User: A glutamate on a helix marks this site on a SnoaL-like domain protein from Roseobacteraceae. What does a minibinder need here?

Target: MTSRIETFLASLSDLDQATTLITEDAKFIAVRAETYADLPLYGTYTGSEGLRAFIAALRQHFDTQSFVVDDVIENDTTGAAFGRFEHIIRQTRKTFRSHWALKTTFHKGKLSSYHFYEDTAALEEAMNQRTTSKETLS

Starting binder: MLKEFKRAFFTFPIFVGGDEKKEKRALEALKEMLEILKENPKDPELRSYFDLMDEIFDRKKLKNEKIRKEMAKTIEEMKKAIKQ

Predicted complex (target, then binder):
Amino acid sequence: MTSRIETFLASLSDLDQATTLITEDAKFIAVRAETYADLPLYGTYTGSEGLRAFIAALRQHFDTQSFVVDDVIENDTTGAAFGRFEHIIRQTRKTFRSHWALKTTFHKGKLSSYHFYEDTAALEEAMNQRTTSKETLS
Amino acid sequence: MLKEFKRAFFTFPIFVGGDEKKEKRALEALKEMLEILKENPKDPELRSYFDLMDEIFDRKKLKNEKIRKEMAKTIEEMKKAIKQ
């Protein structure tokens, strides 16, 4: 049987379905709760409008190449998941590869909070447009 | 087997609805799921991921007609495999 976390993650390809799986005031924290001008994805998103905005921003900035769910630990109120991803940053064309972690809570079977963690140093490096390019360092 | 199946399972929705290159990658992931399912047709965990994919997958979002037809055929083969 698939977990609630995995069901929600898989549903993100169809936000009409995904929004039925969350509470009205579900809170989504993309790595850091504060908003940063240089990191447009980071911040807090609330409810169905917030989820749609977060996914839209993710797709706008990242060209996802892989997303892997390695482990899931979940009970009726709390879940954790761990995995790996690879994105190409659209602006820099650099690869952002990271392990990730996700902490979730559930209320009456619906996702009520979602806190996603990643390697922020890897993101900062991939967002840098300066000298280093993996395409030239074979 | 389960790790490889899950990797393909989560790859599929990333690429559905994208350009032709991405839809080809989605089809490749689906075919990988089929091969693993054929080798382990009675595995209840593999079946649960297939059931979830079948429930949430919307074929109408596919843009390439040839790829859409191949995916439909692949899904039918997966259904046959789990019925054995």
């Amino acid at each position: 049987m698939t977990s609630r976390i995995e069901t929600f993650l898989a549903s993100l390809s169809d936000l009409d379905q995904a929004t039925t799986l969350i509470t009205e005031d579900a809170k989504f924290i993309a790595v850091r709760a504060e908003t940063y001008a240089d990191l447009p994805l980071y911040g807090t998103y609330t409810g169905s409008e917030g989820l749609r905005a977060f996914i839209a921003a993710l797709r706008q900035h990242f060209d996802t190449q892989s997303f892997v769910v390695d482990d899931v630990i979940e009970n009726d109120t709390t879940g954790a998941a761990f995995g790996r991803f690879e994105h190409i940053i659209r602006q820099t064309r650099k690869t952002f590869r990271s392990h990730w972690a996700l902490k979730t809570t559930f209320h009456k079977g619906k996702l009520s909070s979602y806190h996603f963690y990643e390697d922020t140093a890897a993101l900062e490096e991939a967002m840098n447009q300066r000298t280093t390019s993996k395409e030239t360092l074979s | 087997m389960l790790k490889e199946f899950k990797r393909a399972f989560f790859t599929f929705p990333i690429f559905v609805g994208g350009d032709e290159k991405k839809e080809k990658r989605a089809l490749e992931a689906l075919k990988e799921m089929l091969e693993i399912l054929k080798e382990n047709p009675k595995d209840p965990e593999l079946r649960s991921y297939f059931d979830l994919m079948d429930e949430i997958f919307d074929r109408k979002k596919l843009k390439n007609e040839k790829i859409r037809k191949e995916m439909a055929k692949t899904i039918e083969e997966m259904k046959k495999a789990i019925k054995q």

Model: Every structure and outcome here is computed, with nothing measured at the bench. Each step makes swaps in the binder and is compared with the working design, the best so far.

User: What happens with F10S and Y49F?

Model: Predicted binding is far weaker, with no reliable pose. Originally F10 rests against target E6 and V69, while Y49 touches target T2 and hydrogen-bonds to E6. Serine removes a ring and phenylalanine a hydroxyl, and either loss could matter.

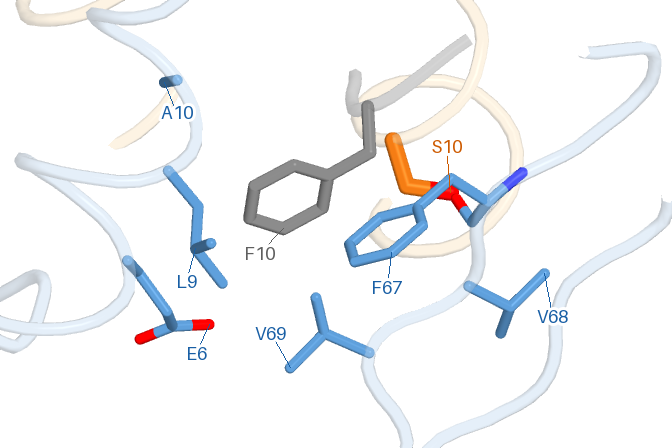
F10S overlaid on the earlier pose, with the old side chain gray, the new one orange and target residues, including E6 and V69, blue. These views use one predicted model apiece and draw its polar contacts as dashes; the description keeps to bonds found in a majority of the models.

User: And F9Y with L52F?

Model: That pair is far inferior by the score. F9 lies against target A10, and L52 against target T2 and T7. Larger side chains may crowd this helix, although the variant's placement is uncertain.

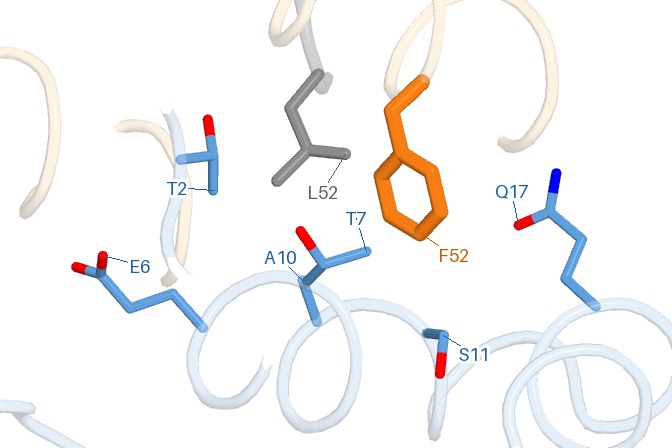
L52F with target T2, T7 and A10.

User: How about I14L, S48Y and Y49W?

Model: Predicted binding is reduced. L14 keeps target T64 and S66 but loses F67. Y48 trades target M1 for T2 and a hydrogen bond to T7, and binder F10 gains target L9. W49 still touches target E6, but loses that hydrogen bond and the T2 contact. The losses apparently outweigh the gains.

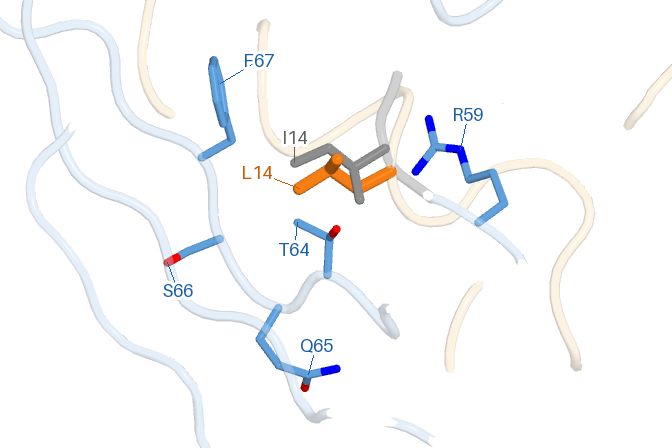
I14L with target T64, S66 and F67.

User: What do R7V and F15K do?

Model: They weaken predicted binding sharply, leaving no dependable pose. R7 only grazes target V68, whereas F15 leans on target Q65. Replacing that ring with a charge is a plausible cause, but it is not isolated.

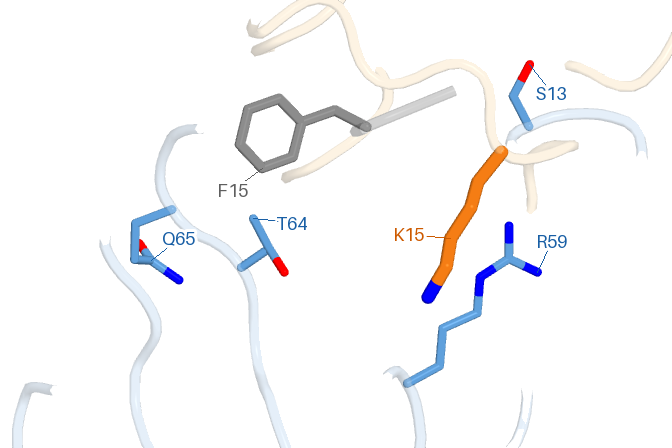
F15K overlaid on the earlier pose, near target T64 and Q65.

User: What about K22M, R25M and E55W?

Model: The variant is far inferior by the score and cannot be placed reliably. K22 forms a salt bridge with target D63, though near the like-charged R90. R25 hydrogen-bonds to target Q65, and E55 skims target Q17. Methionines cannot reproduce those polar links, which may explain the drop.

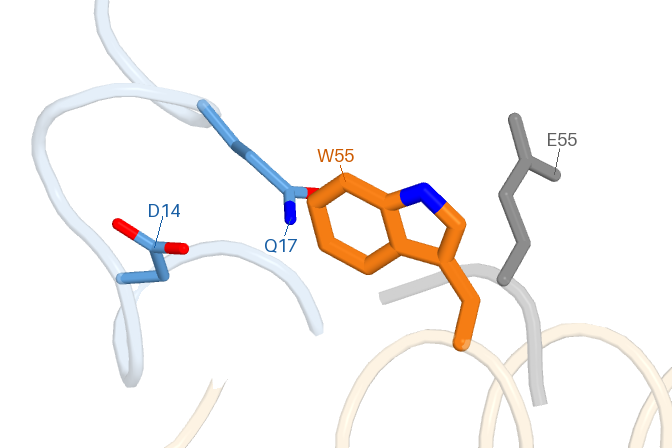
E55W overlaid on the earlier pose, near target D14 and Q17.

User: And I14L, Y49K and I56T?

Model: Predicted binding is essentially unchanged, so the starting binder remains the working design. K49 replaces tyrosine's packing and hydrogen bond with a salt bridge to target E6. L14 loses target S66, while T56 trades target A10 for S11 and loses a backbone hydrogen bond to Q17. Elsewhere, binder F10 and T11 gain contacts as K6, F15 and S48 lose theirs, perhaps evening things out.

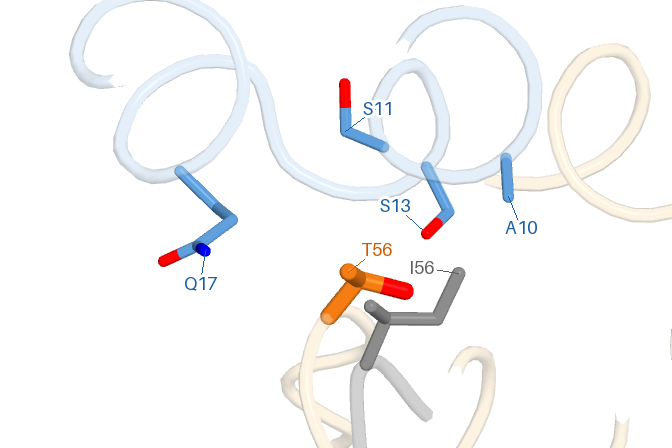
I56T with target A10, S11 and Q17.

User: What follows from F9N and I14V?

Model: Much weaker predicted binding, and an unresolved pose. Asparagine removes the ring over target A10, and valine shortens the side chain against target T64, S66 and F67. Both plausibly thin the packing.

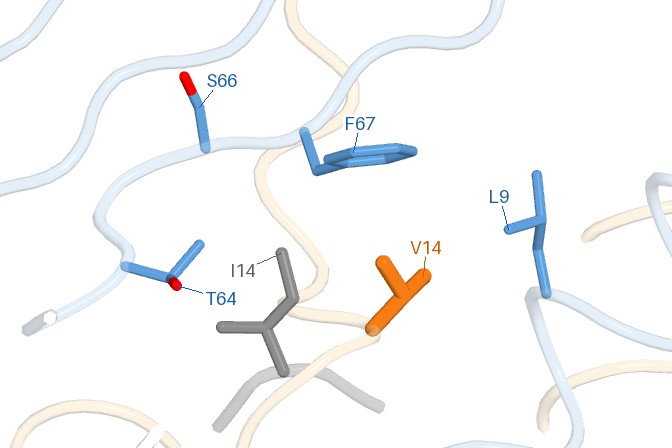
I14V with target T64, S66 and F67.

User: How do F10Y, K22Q and L52I fare?

Model: Predicted binding is greatly reduced, without a trustworthy pose. The swaps add a hydroxyl near target E6 and V69, remove the charge paired with target D63, and move a branch point beside target T2 and T7. Each looks modest, but any could disturb the fit.

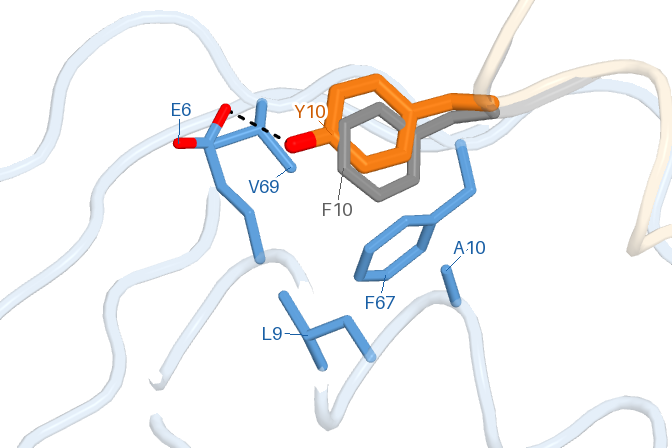
F10Y with target E6 and V69.

User: What about R7I and K60V?

Model: Predicted binding is much stronger, and this becomes the working design. Where arginine brushes target V68, I7 packs against it, a natural pairing of nonpolar side chains. Position 60 has no lasting contact before or after. Binder R59 gains target Q17, while binder K61 loses its salt bridge to target D14. I7 offers the simplest explanation, but the swaps are not separated.

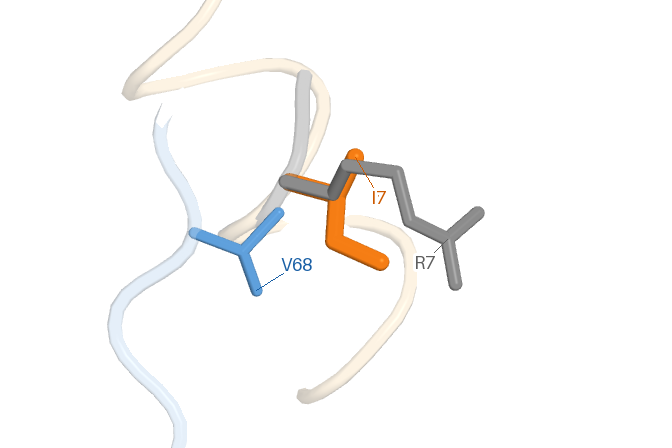
R7I with target V68.

User: And S48F, L52P and I56L?

Model: This is far inferior by the score, and the binder sits differently. F48 leaves target M1 to graze V69 and D70, P52 moves from target T2 and T7 to E6, and L56 spreads from target A10 onto T2, E6 and T7 as well. Proline may distort the binder's third helix.

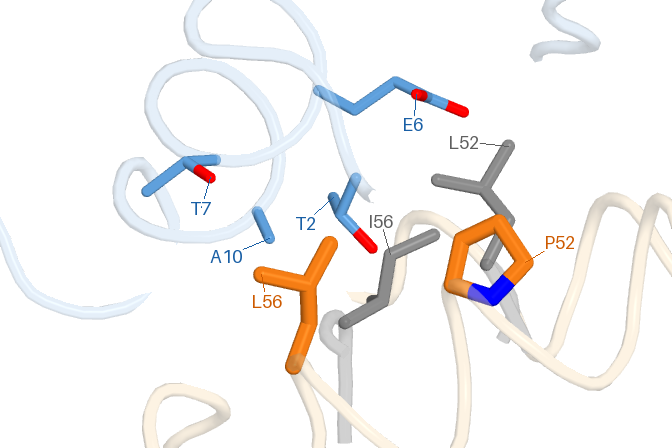
I56L and L52P near target T2, E6, T7 and A10, with the old binder overlaid on the new pose.

User: What comes of I7W, L52N and R59N?

Model: Predicted binding falls steeply, and no clear pose emerges. Tryptophan may be too bulky at target V68, and asparagine too polar to replace leucine against target T2 and T7. Binder R59 also gives up the charge that now pairs with target D14.

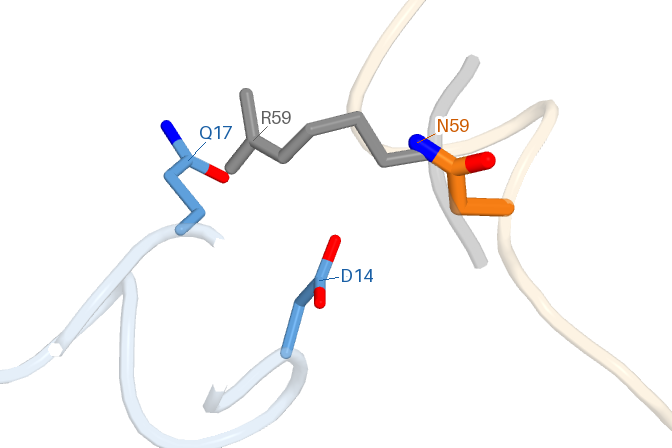
R59N with target D14 and Q17.

User: How about K6T with F9W?

Model: By the score it is far inferior, with its placement in doubt. Threonine cannot keep K6's salt bridge to target E6, and tryptophan may overfill the space at target A10.

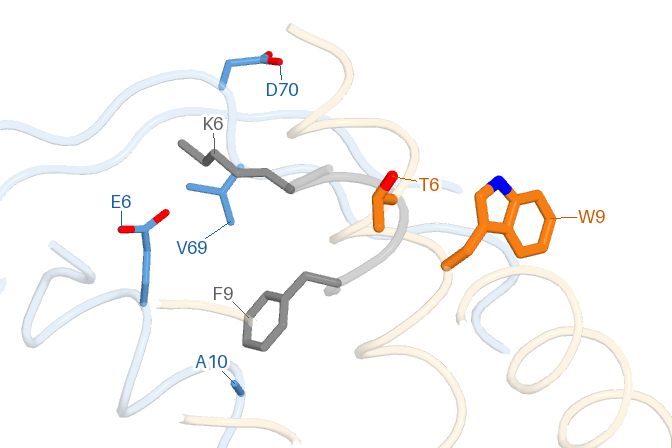
K6T and F9W overlaid on the earlier pose, near target E6 and A10.

User: And P13A, I14L and V16I?

Model: Predicted binding is improved, and all three swaps join the working design. P13 only skims target A10 and S13, whereas A13 settles against A10, and alanine generally suits a helix better. L14 loses target F67, and I16 newly grazes target S13. Because I14L also appears in weaker and level variants, A13 seems the likelier contributor, though that is unproven.

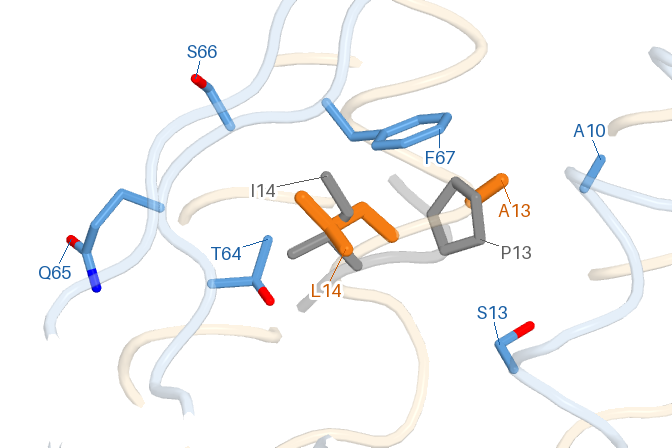
I14L and P13A with target A10, T64 and S66.

User: What do L52A, I56F and V60I do?

Model: They leave predicted binding far weaker. A52 loses target T7 and scarcely reaches T2, F56 stays on target A10, and I60 loses faint contacts with target S13 and D14. Binder F10 gains target L9, but Y49 lets go of target E6. Shrinking L52 may loosen this whole patch.

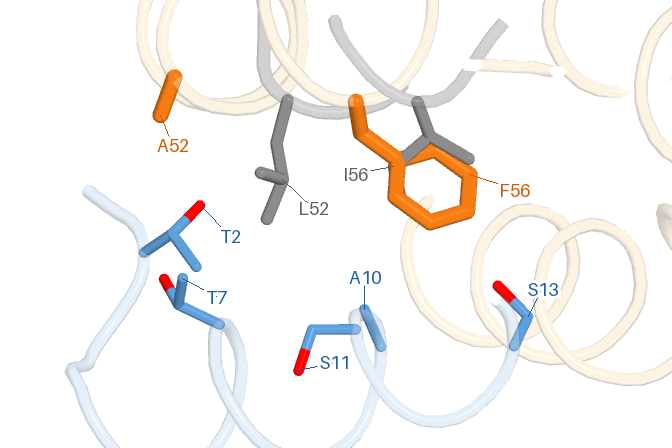
I56F and L52A with target T2, T7 and A10.

User: What about K6Y and I56V?

Model: The pair is far inferior by the score and yields no convincing pose. Tyrosine removes the charge facing target E6, and valine has less reach toward target A10. Either could be responsible.

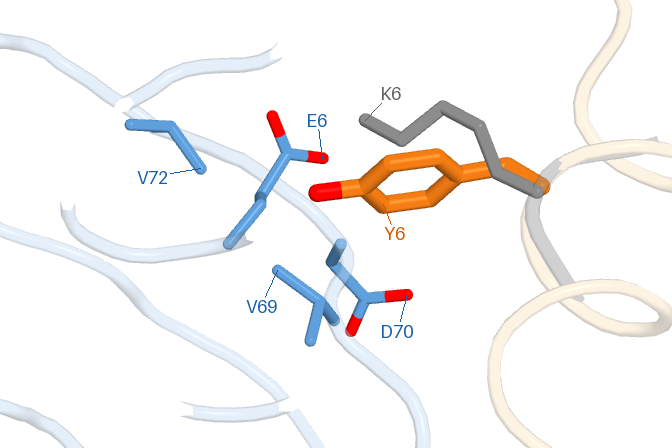
K6Y overlaid on the earlier pose, near target E6 and V69.

User: And G18Q with D51A?

Model: Predicted binding stays about level, so neither is kept. Neither original residue has a steady target contact, and afterward Q18 merely brushes the target's R59. The interface seems little affected.

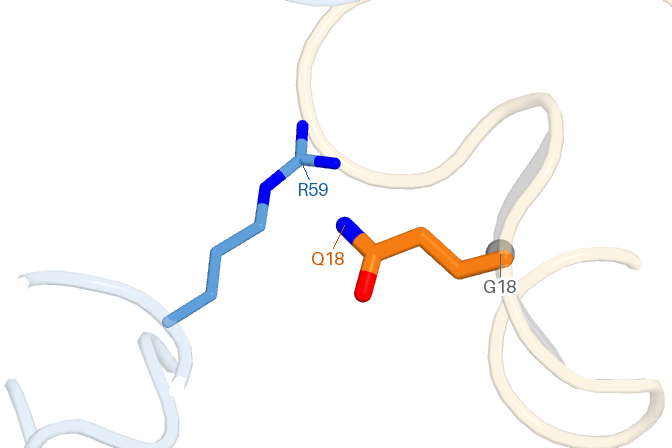
G18Q with target R59.

User: How do I56T and I82V fare?

Model: Predicted binding is reduced. T56 loses isoleucine's contact with target A10, while position 82 stays off the interface. The lost packing is a likely cause, and other changes may have offset it in the earlier step with I56T, but an effect of V82 on the fold remains possible.

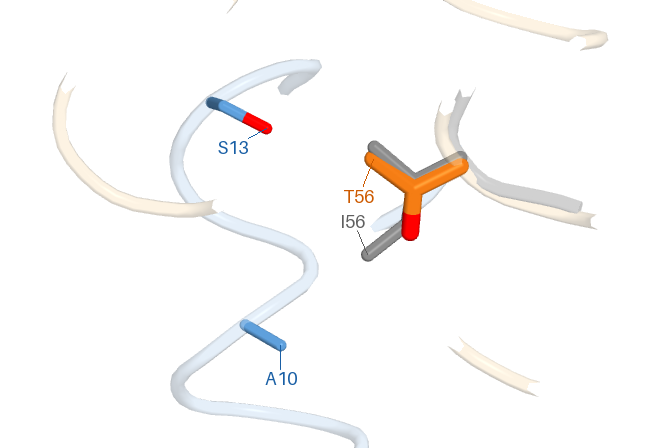
I56T with target A10 and S13.

User: Which design comes out best?

Model: The one carrying R7I, P13A, I14L, V16I and K60V. It is far superior to the start by the score, with a confidently modelled interface.

Its sequence: MLKEFKIAFFTFALFIGGDEKKEKRALEALKEMLEILKENPKDPELRSYFDLMDEIFDRVKLKNEKIRKEMAKTIEEMKKAIKQ

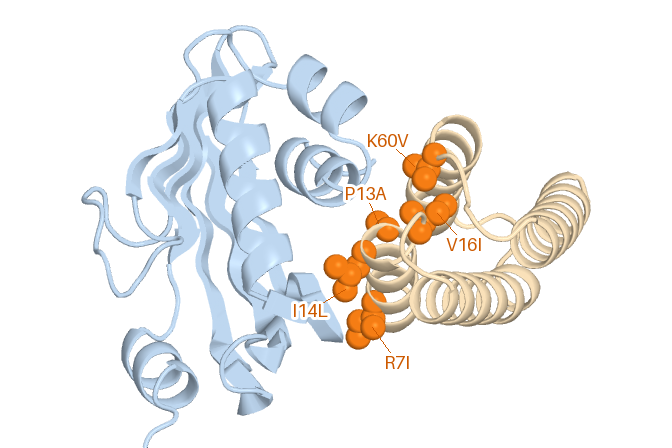
The final complex, with the target pale blue, the binder pale orange and side chains that differ from the start as orange spheres.

User: So what does this target want from a binder?

Model: The predictions favor closely fitted nonpolar side chains on the binder's first helix: I7 against target V68, F9 and A13 against target A10, F10 across target E6, A10 and V69, and L14 and F15 along the target strand from T64 to S66. From the third helix, L52 covers target T2 and T7, and I56 meets target A10.

Around that packing, they favor matched polar partners: binder K6 and Y49 for target E6, binder K22 for target D63, binder R25 for the backbone of target Q65, and binder R59 for target D14. Lysine at binder position 49 appears tolerable in one combination.

They disfavor variants that replace the interface phenylalanines, remove those paired charges, or alter L52, whether to proline or to something larger, smaller or polar. Since the swaps come in groups, each position's preference remains an inference.